# A Minibinder for a Bacterial Histidine Triad Protein

The starting design was a 68-residue helical minibinder, modelled with its first and third helices lying against a bacterial histidine triad (HIT) protein. Every structure and every effect on binding described here was a computational prediction, not a measurement.

Target sequence: MPERFVLHPQLAADTFAVKELSLCRLVAMNCRAVPWLILVPRIAGAREIIDLAAAEQQQLIIEIALVSRLLQTEFKPDKINVAALGNVVPQLHVHIIARFTHDAAWPKPVWGNVNIEPYKPEDAEAFLNRLLNSKLLS

Starting design: DDEDDEELDELIEQVRANFRRYLEELGMDEEDQDRLFREFRRYVKRRGRKGGQREIIFMFVRFLKSLK

Computed backbone of the complex, before any changes:
Amino acid sequence: MPERFVLHPQLAADTFAVKELSLCRLVAMNCRAVPWLILVPRIAGAREIIDLAAAEQQQLIIEIALVSRLLQTEFKPDKINVAALGNVVPQLHVHIIARFTHDAAWPKPVWGNVNIEPYKPEDAEAFLNRLLNSKLLS
Amino acid sequence: DDEDDEELDELIEQVRANFRRYLEELGMDEEDQDRLFREFRRYVKRRGRKGGQREIIFMFVRFLKSLK
């Protein structure tokens, strides 16, 4: 019997909840160095994109595009990075990260190249409200 | 009921994990954080919650302000 969807404990610890989308739980990485969002398909046992049904794969791309437009609109980054790296957290999750030519890691990926500095509570609230006030997440 | 309390405890533990480093930087050891989050749990229960982790985070911000 398949298990219910449960967000991986490491992801839960490292992120703030933002919103439930049609397929994915949208969370925000607790790292204030760059605007960094994560989509986690609510499909129990999913580890790889190919574990999703074809319609779910299509919906995942739609939601990646939605979150990319959100980051573009709100933060006007120089680039958006999209990556799924599952060696530590094997639960399927897709990072969508706003990148700037002056961010701490540019031009390298953020992994291993940015200090993980958590948000202060008030700054987390402001960041989350900025995302939630967007019409793109209505 | 017991399921609502378990969900609340999970949500509060997530918020505690999110802000653990921040609180440590303010000089709070584990015992200080235990006490803070017991007080926060009472704060949440008294006011009631209607949402998930996001609402609890916002309540935590207001709770911290109320301690000043």

On binder helix 1, Asn18 hydrogen-bonded to the target backbone at Ala13 and Thr15, while Phe19 rested against target Phe16, Pro121 and Ala124. On helix 3, Gln53 and Arg54 bonded to the backbone of a target strand, and Ile57, Phe58, Val61 and Leu64 lay along the target helix that began at Pro121.

Each variant was made from, and compared with, the best design so far, called the template.

## 1. Phe58 to Leu and Val61 to Leu

In the prediction, Phe58 to Leu with Val61 to Leu appeared to compromise binding severely. In the template, Phe58 covered target Glu125, Leu128 and Asn129, and Val61 met target Pro121, Glu122 and Glu125. The variant could not be placed reliably. Both mutations preserved hydrophobicity, which suggested that shape mattered at one or both sites.

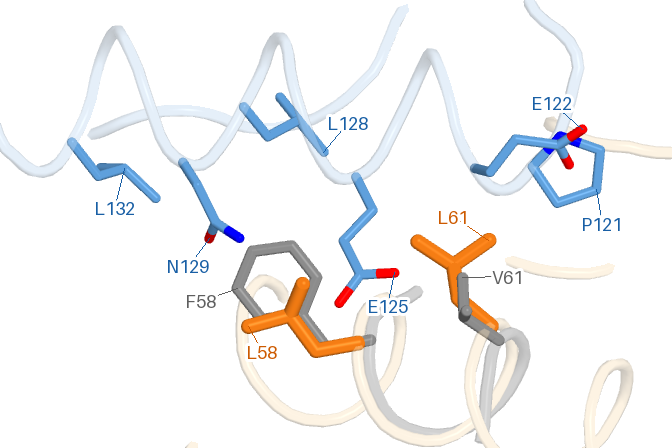
Phe58 to Leu and Val61 to Leu, with old side chains gray, new ones orange, and target residues, including Pro121, Glu125 and Leu128, blue. Each close-up shows one of several predicted models, with close polar atoms joined by dashes; a bond that most other predictions lack is treated as absent in the text.

## 2. Ile57 to Leu and Val61 to Ala

Once Ile57 to Leu and Val61 to Ala were introduced, the predicted interaction persisted about unaltered. Leu57 still reached target Phe16 and Leu128, and Ala61 kept target Pro121 and Glu125 while losing Glu122. Both sites seemed to accept some nonpolar substitution. The template was retained.

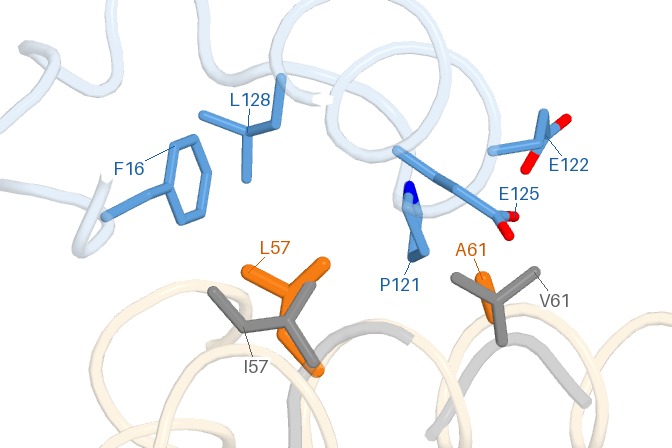
Ile57 to Leu and Val61 to Ala, with target Phe16, Pro121, Glu125 and Leu128.

## 3. Ala17 to Leu and Lys65 to Arg

What Ala17 to Leu with Lys65 to Arg produced was essentially unaltered predicted binding. Binder residue 17 lost its contact with target Ala13. Arg65 formed a salt bridge with target Glu125, whereas lysine had only grazed Glu122. Exposed ion pairs compete with water, so this one may have added little, or the mutations may have offset each other. Neither was kept.

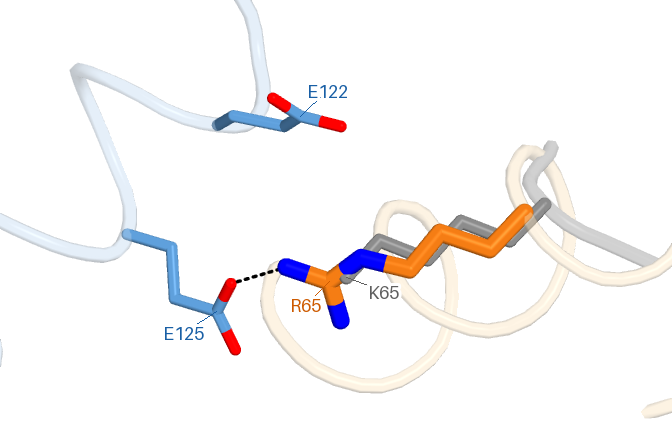
Lys65 to Arg, with target Glu122 and Glu125.

## 4. Tyr22 to Leu and Phe58 to Val

Tyr22 to Leu with Phe58 to Val seemed to hurt modelled binding greatly. Leu22 preserved the tyrosine's contacts with target Lys120 and Pro121, but Val58 reached only target Glu125, giving up Leu128 and Asn129. Reduced coverage of the target helix was a plausible cause, although the mutations were not separated.

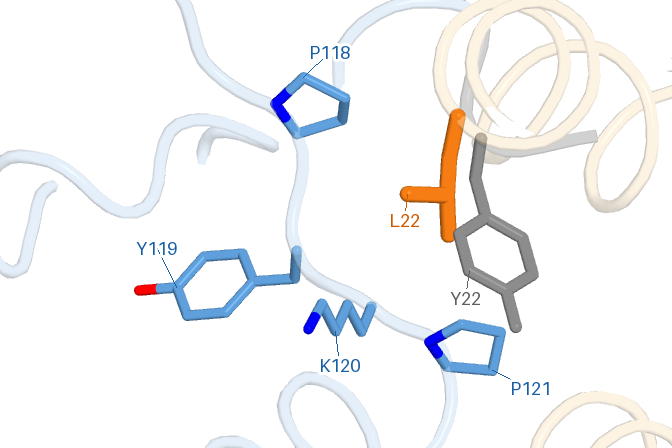
Tyr22 to Leu, beside target Pro118 through Pro121.

## 5. Arg21 to Gln and Ile57 to Val

In the variant carrying Arg21 to Gln and Ile57 to Val, predicted recognition of the target was improved over the template. Gln21 stayed against target Pro118 but lost the arginine's hydrogen bond to the Ile116 backbone. Val57 kept target Phe16 and released Leu128, while binder Arg54 gained contact with target Ala17. These changes, mostly losses, did not explain the improvement. Both mutations entered the template.

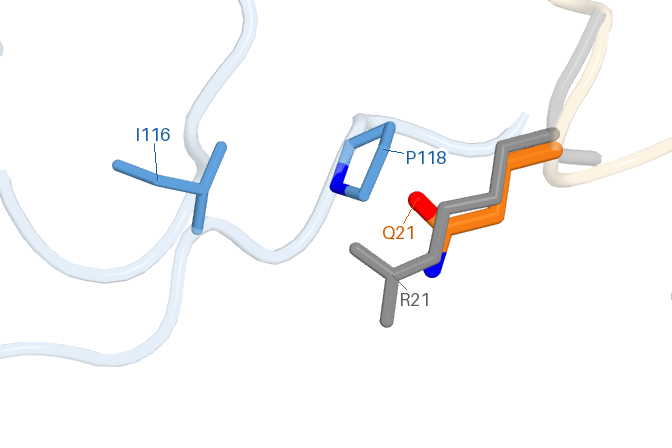
Arg21 to Gln, with target Ile116 and Pro118.

## 6. Asp1 to Ser and Arg54 to Tyr

By computation, Asp1 to Ser with Arg54 to Tyr appeared to boost binding. Binder residue 1 made no lasting target contact in either form. Arg54 had touched target Ala17 and Leu132 and bonded to the Val18 backbone. Tyr54 instead lay along target Ala17 through Glu20 and hydrogen-bonded to Glu20, a surface plausibly suited to a flat ring with a polar tip. Nearby, binder Val57 reached target Leu128, and binder Phe58 reached target Leu132. This variant became the template.

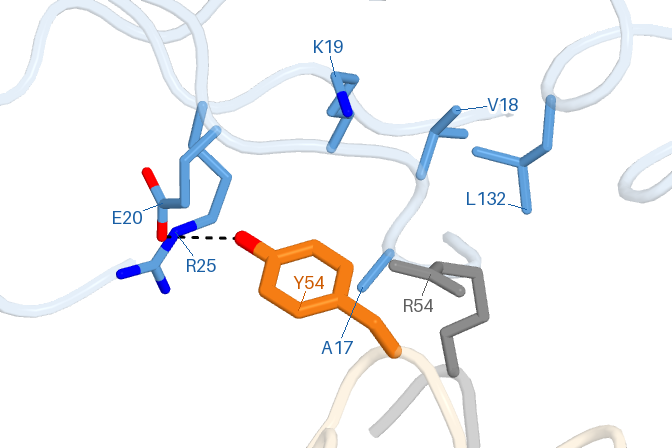
Arg54 to Tyr, with target Ala17 through Glu20 and Leu132.

## 7. Gln14 to Ile and Tyr22 to Phe

With Gln14 to Ile and Tyr22 to Phe in place, the modelled interaction remained much as before. Binder residue 14 still met target Ala12, and the ring at 22 still covered target Lys120 and Pro121, so the tyrosine hydroxyl seemed dispensable. The template did not change.

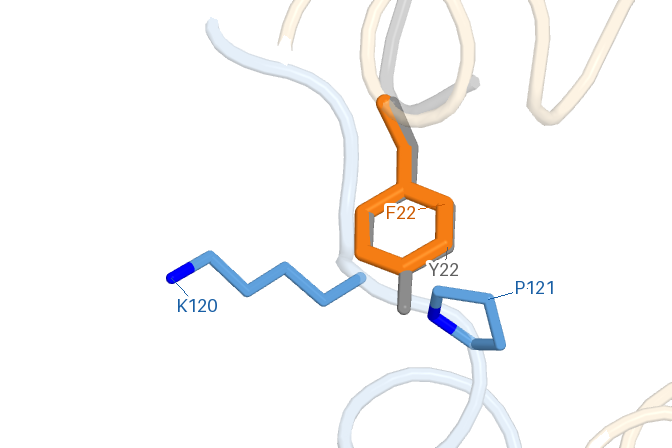
Tyr22 to Phe, with target Lys120 and Pro121.

## 8. Ala17 to Val

Mutating binder Ala17 to Val produced no appreciable change in predicted binding. Valine touched target Ala13 just as alanine had, and its extra methyl groups found no new partner. Alanine stayed in the template.

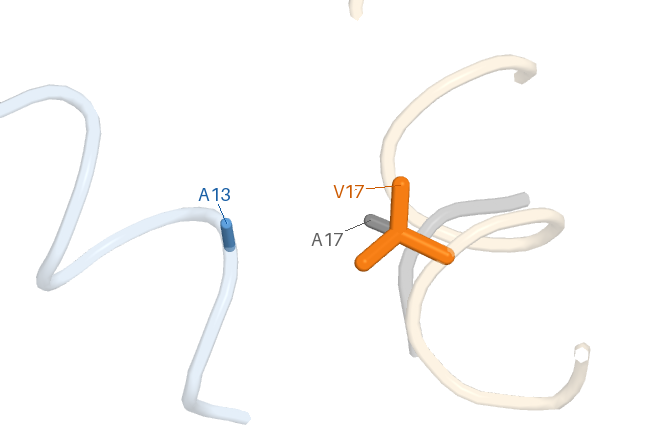
Binder Ala17 to Val, beside target Ala13.

## 9. Gln53 to Asn and Tyr54 to Arg

Gln53 to Asn with Tyr54 to Arg seemed to hurt computed binding. Asn53 maintained contact with target Ala17. Arg54 returned to the target's Val18 backbone and Leu132, abandoning the tyrosine's broad strand contact and its bond to Glu20. The result was consistent with tyrosine having contributed to the gain in variant 6.

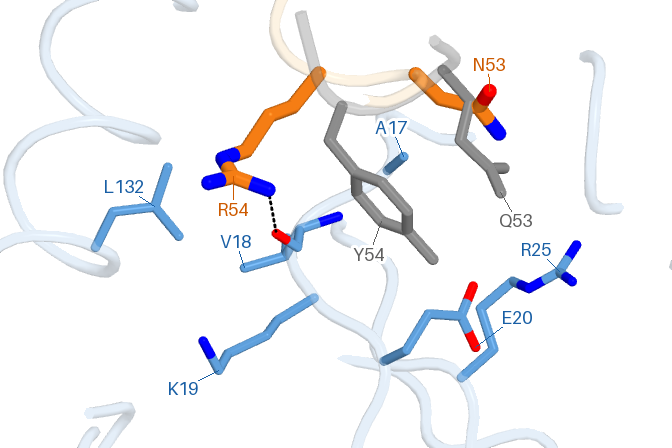
Gln53 to Asn and Tyr54 to Arg, with target Ala17 through Glu20 and Leu132.

## 10. Gln53 to Asn

With Gln53 to Asn alone, predicted recognition was about equal to that of the template. The shorter amide only brushed target Ala17 and Glu20, and binder Tyr54 exchanged target Ala17 and Lys19 for Leu132. The mutation was not kept, but its neutrality pointed to Tyr54 to Arg as the damaging change in variant 9.

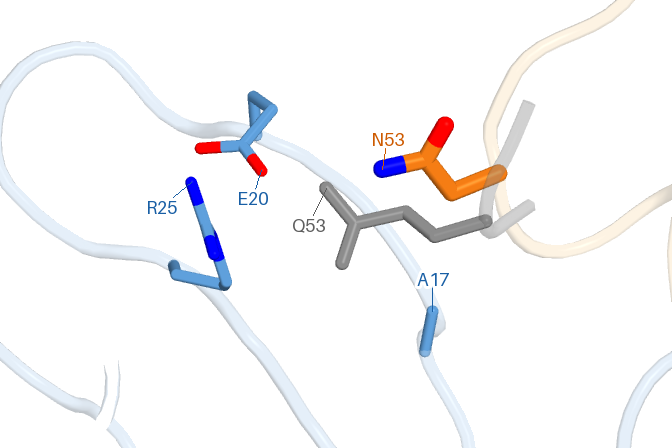
Gln53 to Asn, with target Ala17, Glu20 and Arg25.

## 11. Asn18 to Gln and Gln53 to Asn

In the model, Asn18 to Gln with Gln53 to Asn appeared to compromise binding. Gln18 retained target Thr15, Phe16 and Asn30 but lost the hydrogen bond to the Ala13 backbone, and binder Ala17 also parted from Ala13. Asn53 again only skimmed target Ala17. Since that mutation had been neutral alone, the likely cause was Gln18, whose extra methylene may have fitted poorly so close to the target backbone.

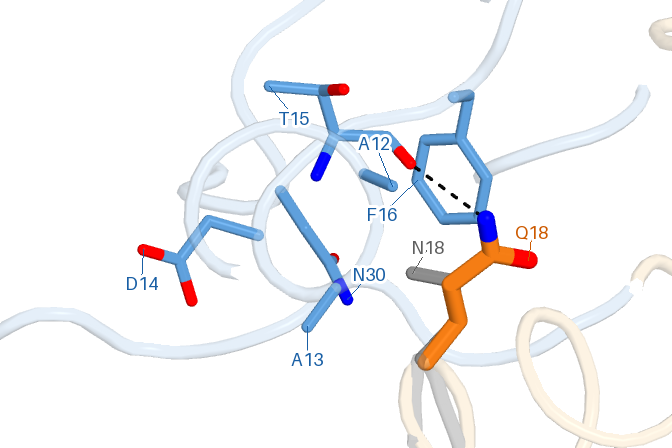
Asn18 to Gln, with target Ala12 through Phe16 and Asn30.

## 12. Phe60 to Asn

Once Phe60 to Asn was introduced, the predicted interaction weakened sharply. Phe60 had made only glancing contact with target Pro121, yet the variant had no dependable bound arrangement. Direct contacts could not account for this. The ring may instead have supported the packing of the binder's own helices.

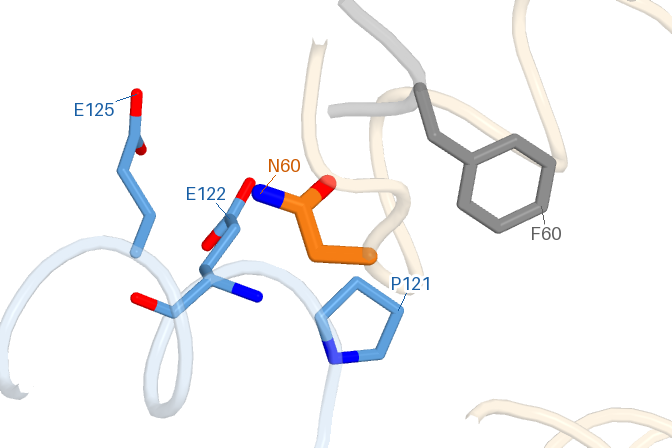
Phe60 to Asn, with the variant laid onto the template's pose near target Pro121, Glu122 and Glu125.

## 13. Phe60 to Arg

What Phe60 to Arg produced was far weaker predicted binding. With the ring gone from the edge of target Pro121, the binder's placement was again uncertain. A long, charged residue had failed as a small amide had, suggesting that the position needed nonpolar or aromatic character as well as size.

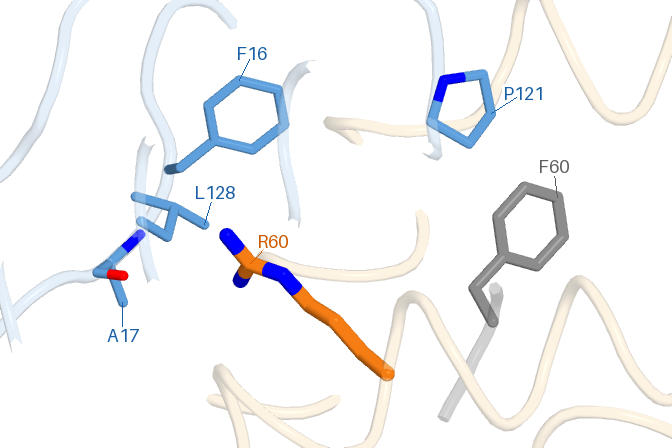
Phe60 to Arg, with target Phe16, Ala17, Pro121 and Leu128.

## 14. Ala17 to Glu and Lys65 to Thr

Ala17 to Glu with Lys65 to Thr seemed to hurt modelled binding badly. In the template these residues touched target Ala13 and Glu122, respectively; the variant gave no trustworthy complex. Binder position 17 had tolerated leucine and valine, so charge was a likelier problem there than bulk. Removing a lysine beside the target's acidic helix may also have contributed.

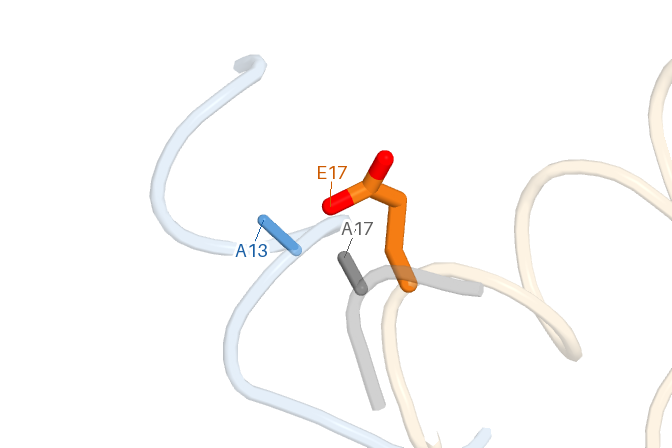
Binder Ala17 to Glu, beside target Ala13.

## 15. Tyr54 to Gln and Phe58 to Arg

In the variant with Tyr54 to Gln and Phe58 to Arg, predicted recognition was poorer than in the template. Gln54 bonded to the target's Val18 backbone and touched Leu132, but covered less of the strand. Arg58 kept only target Glu125, without forming a salt bridge, and lost Leu128, Asn129 and Leu132. The loss of either ring could have been responsible.

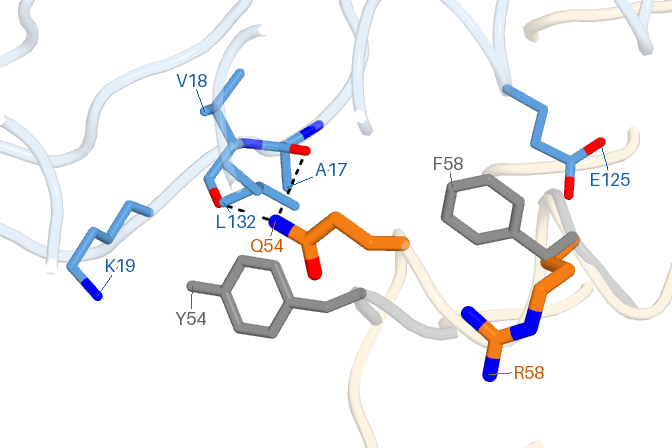
Tyr54 to Gln and Phe58 to Arg, with the old binder laid onto the new pose near target Val18, Glu125 and Leu132.

## 16. Phe60 to Ser and Lys65 to Leu

As computed, Phe60 to Ser with Lys65 to Leu appeared to compromise binding heavily. The original residues had bordered target Pro121 and Glu122, but the variant's position was too uncertain to assign new contacts. The result matched the other polar replacements of Phe60, though Leu65 could have shared the blame.

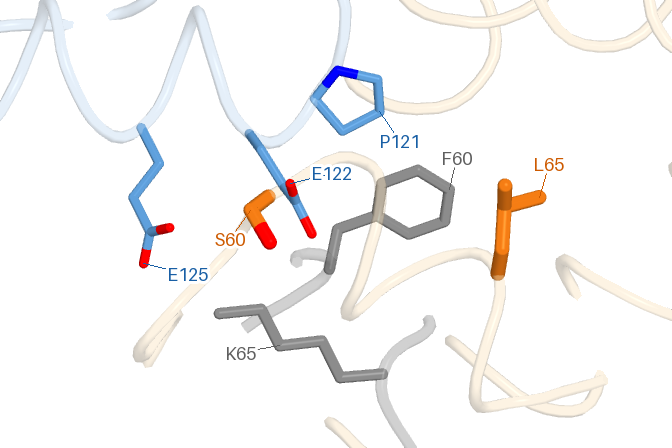
Phe60 to Ser and Lys65 to Leu, with the variant laid onto the template's pose near target Pro121, Glu122 and Glu125.

## 17. Phe19 to Tyr and Tyr54 to Asn

After Phe19 to Tyr and Tyr54 to Asn were introduced, the modelled interaction weakened greatly. Tyr19 kept target Phe16 and Pro121 but lost Lys120 and Ala124, perhaps because a hydroxyl was poorly accommodated in that largely nonpolar site. Asn54 touched target Ala17 and bonded to the Val18 backbone, but fell short of Lys19 and Glu20. Neither mutation was tested alone.

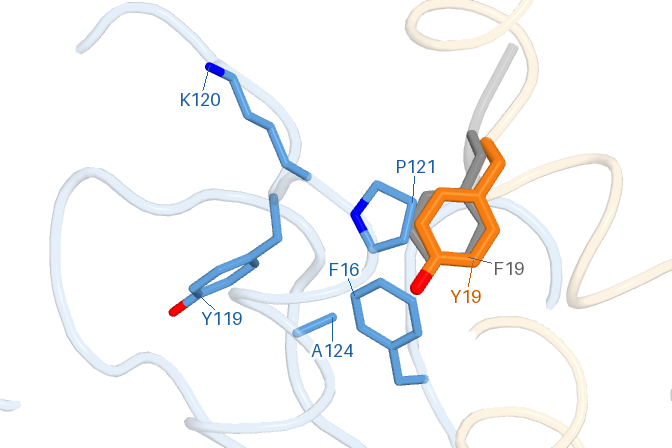
Phe19 to Tyr, with target Phe16, Lys120, Pro121 and Ala124.

## 18. Gln53 to Asp

What Gln53 to Asp produced was tighter predicted binding. Glutamine had rested on target Ala17, whereas aspartate sat near target Glu20, a normally unfavorable pairing of like charges that did not explain the gain. Elsewhere, binder Lys65 formed a salt bridge with target Glu122, which binder Val61 also reached. Binder Tyr54 traded target Ala17 and Val18 for Leu132, and binder Asn18 lost its bond to target Ala13. The binder may have settled more favorably against the target helix. The mutation was kept.

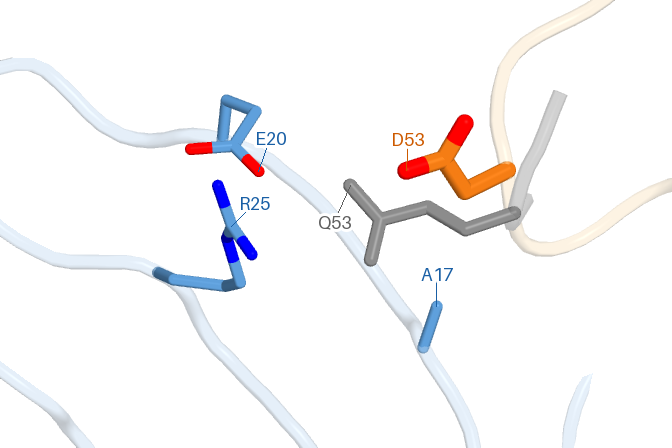
Gln53 to Asp, with target Ala17, Glu20 and Arg25.

## The resulting design

Variant 18 was the best design overall, with far better predicted binding than the start and a confidently modelled interface. It carried Asp1 to Ser, Arg21 to Gln, Gln53 to Asp, Arg54 to Tyr and Ile57 to Val.

Final design: SDEDDEELDELIEQVRANFRQYLEELGMDEEDQDRLFREFRRYVKRRGRKGGDYEIVFMFVRFLKSLK

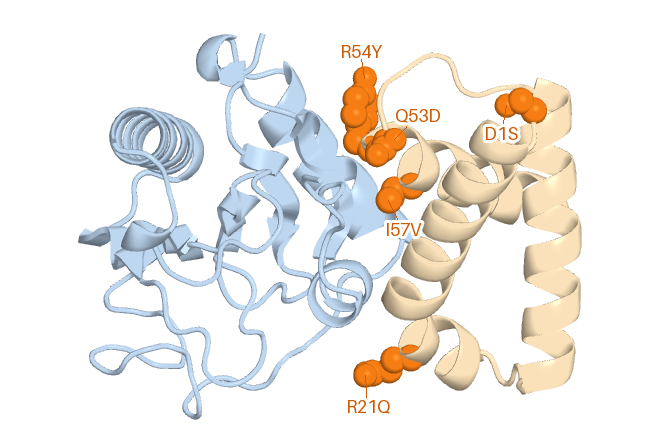
The whole final complex, with the target pale blue, the binder pale orange, and side chains that differ from the start as orange spheres.

## What the target wanted from a binder

The predictions favored a nonpolar, ring-rich face over target Phe16, Pro121, Leu128 and Leu132, supplied by binder Phe19, Tyr22, Tyr54, Val57, Phe58, Val61 and Leu64. Tyrosine was preferred at 54, most clearly over arginine. Every variant that replaced Phe19 or Phe58 fared worse, though always alongside another mutation. Phenylalanine also served at 22, as did alanine at 61, and position 57 accepted several aliphatic residues, with valine improving the design jointly with Gln21.

Among the binder's polar positions, the predictions favored the short amide of Asn18 against the target backbone and aspartate at 53, while Lys65 offered a positive charge to target Glu122. Position 17 tolerated nonpolar residues of varied size.

The predictions argued against lengthening Asn18, removing the rings at 54 and 58, and combining Glu17 with Thr65. Above all, they disfavored polar or charged replacements for binder Phe60, which appeared important despite scarcely meeting the target.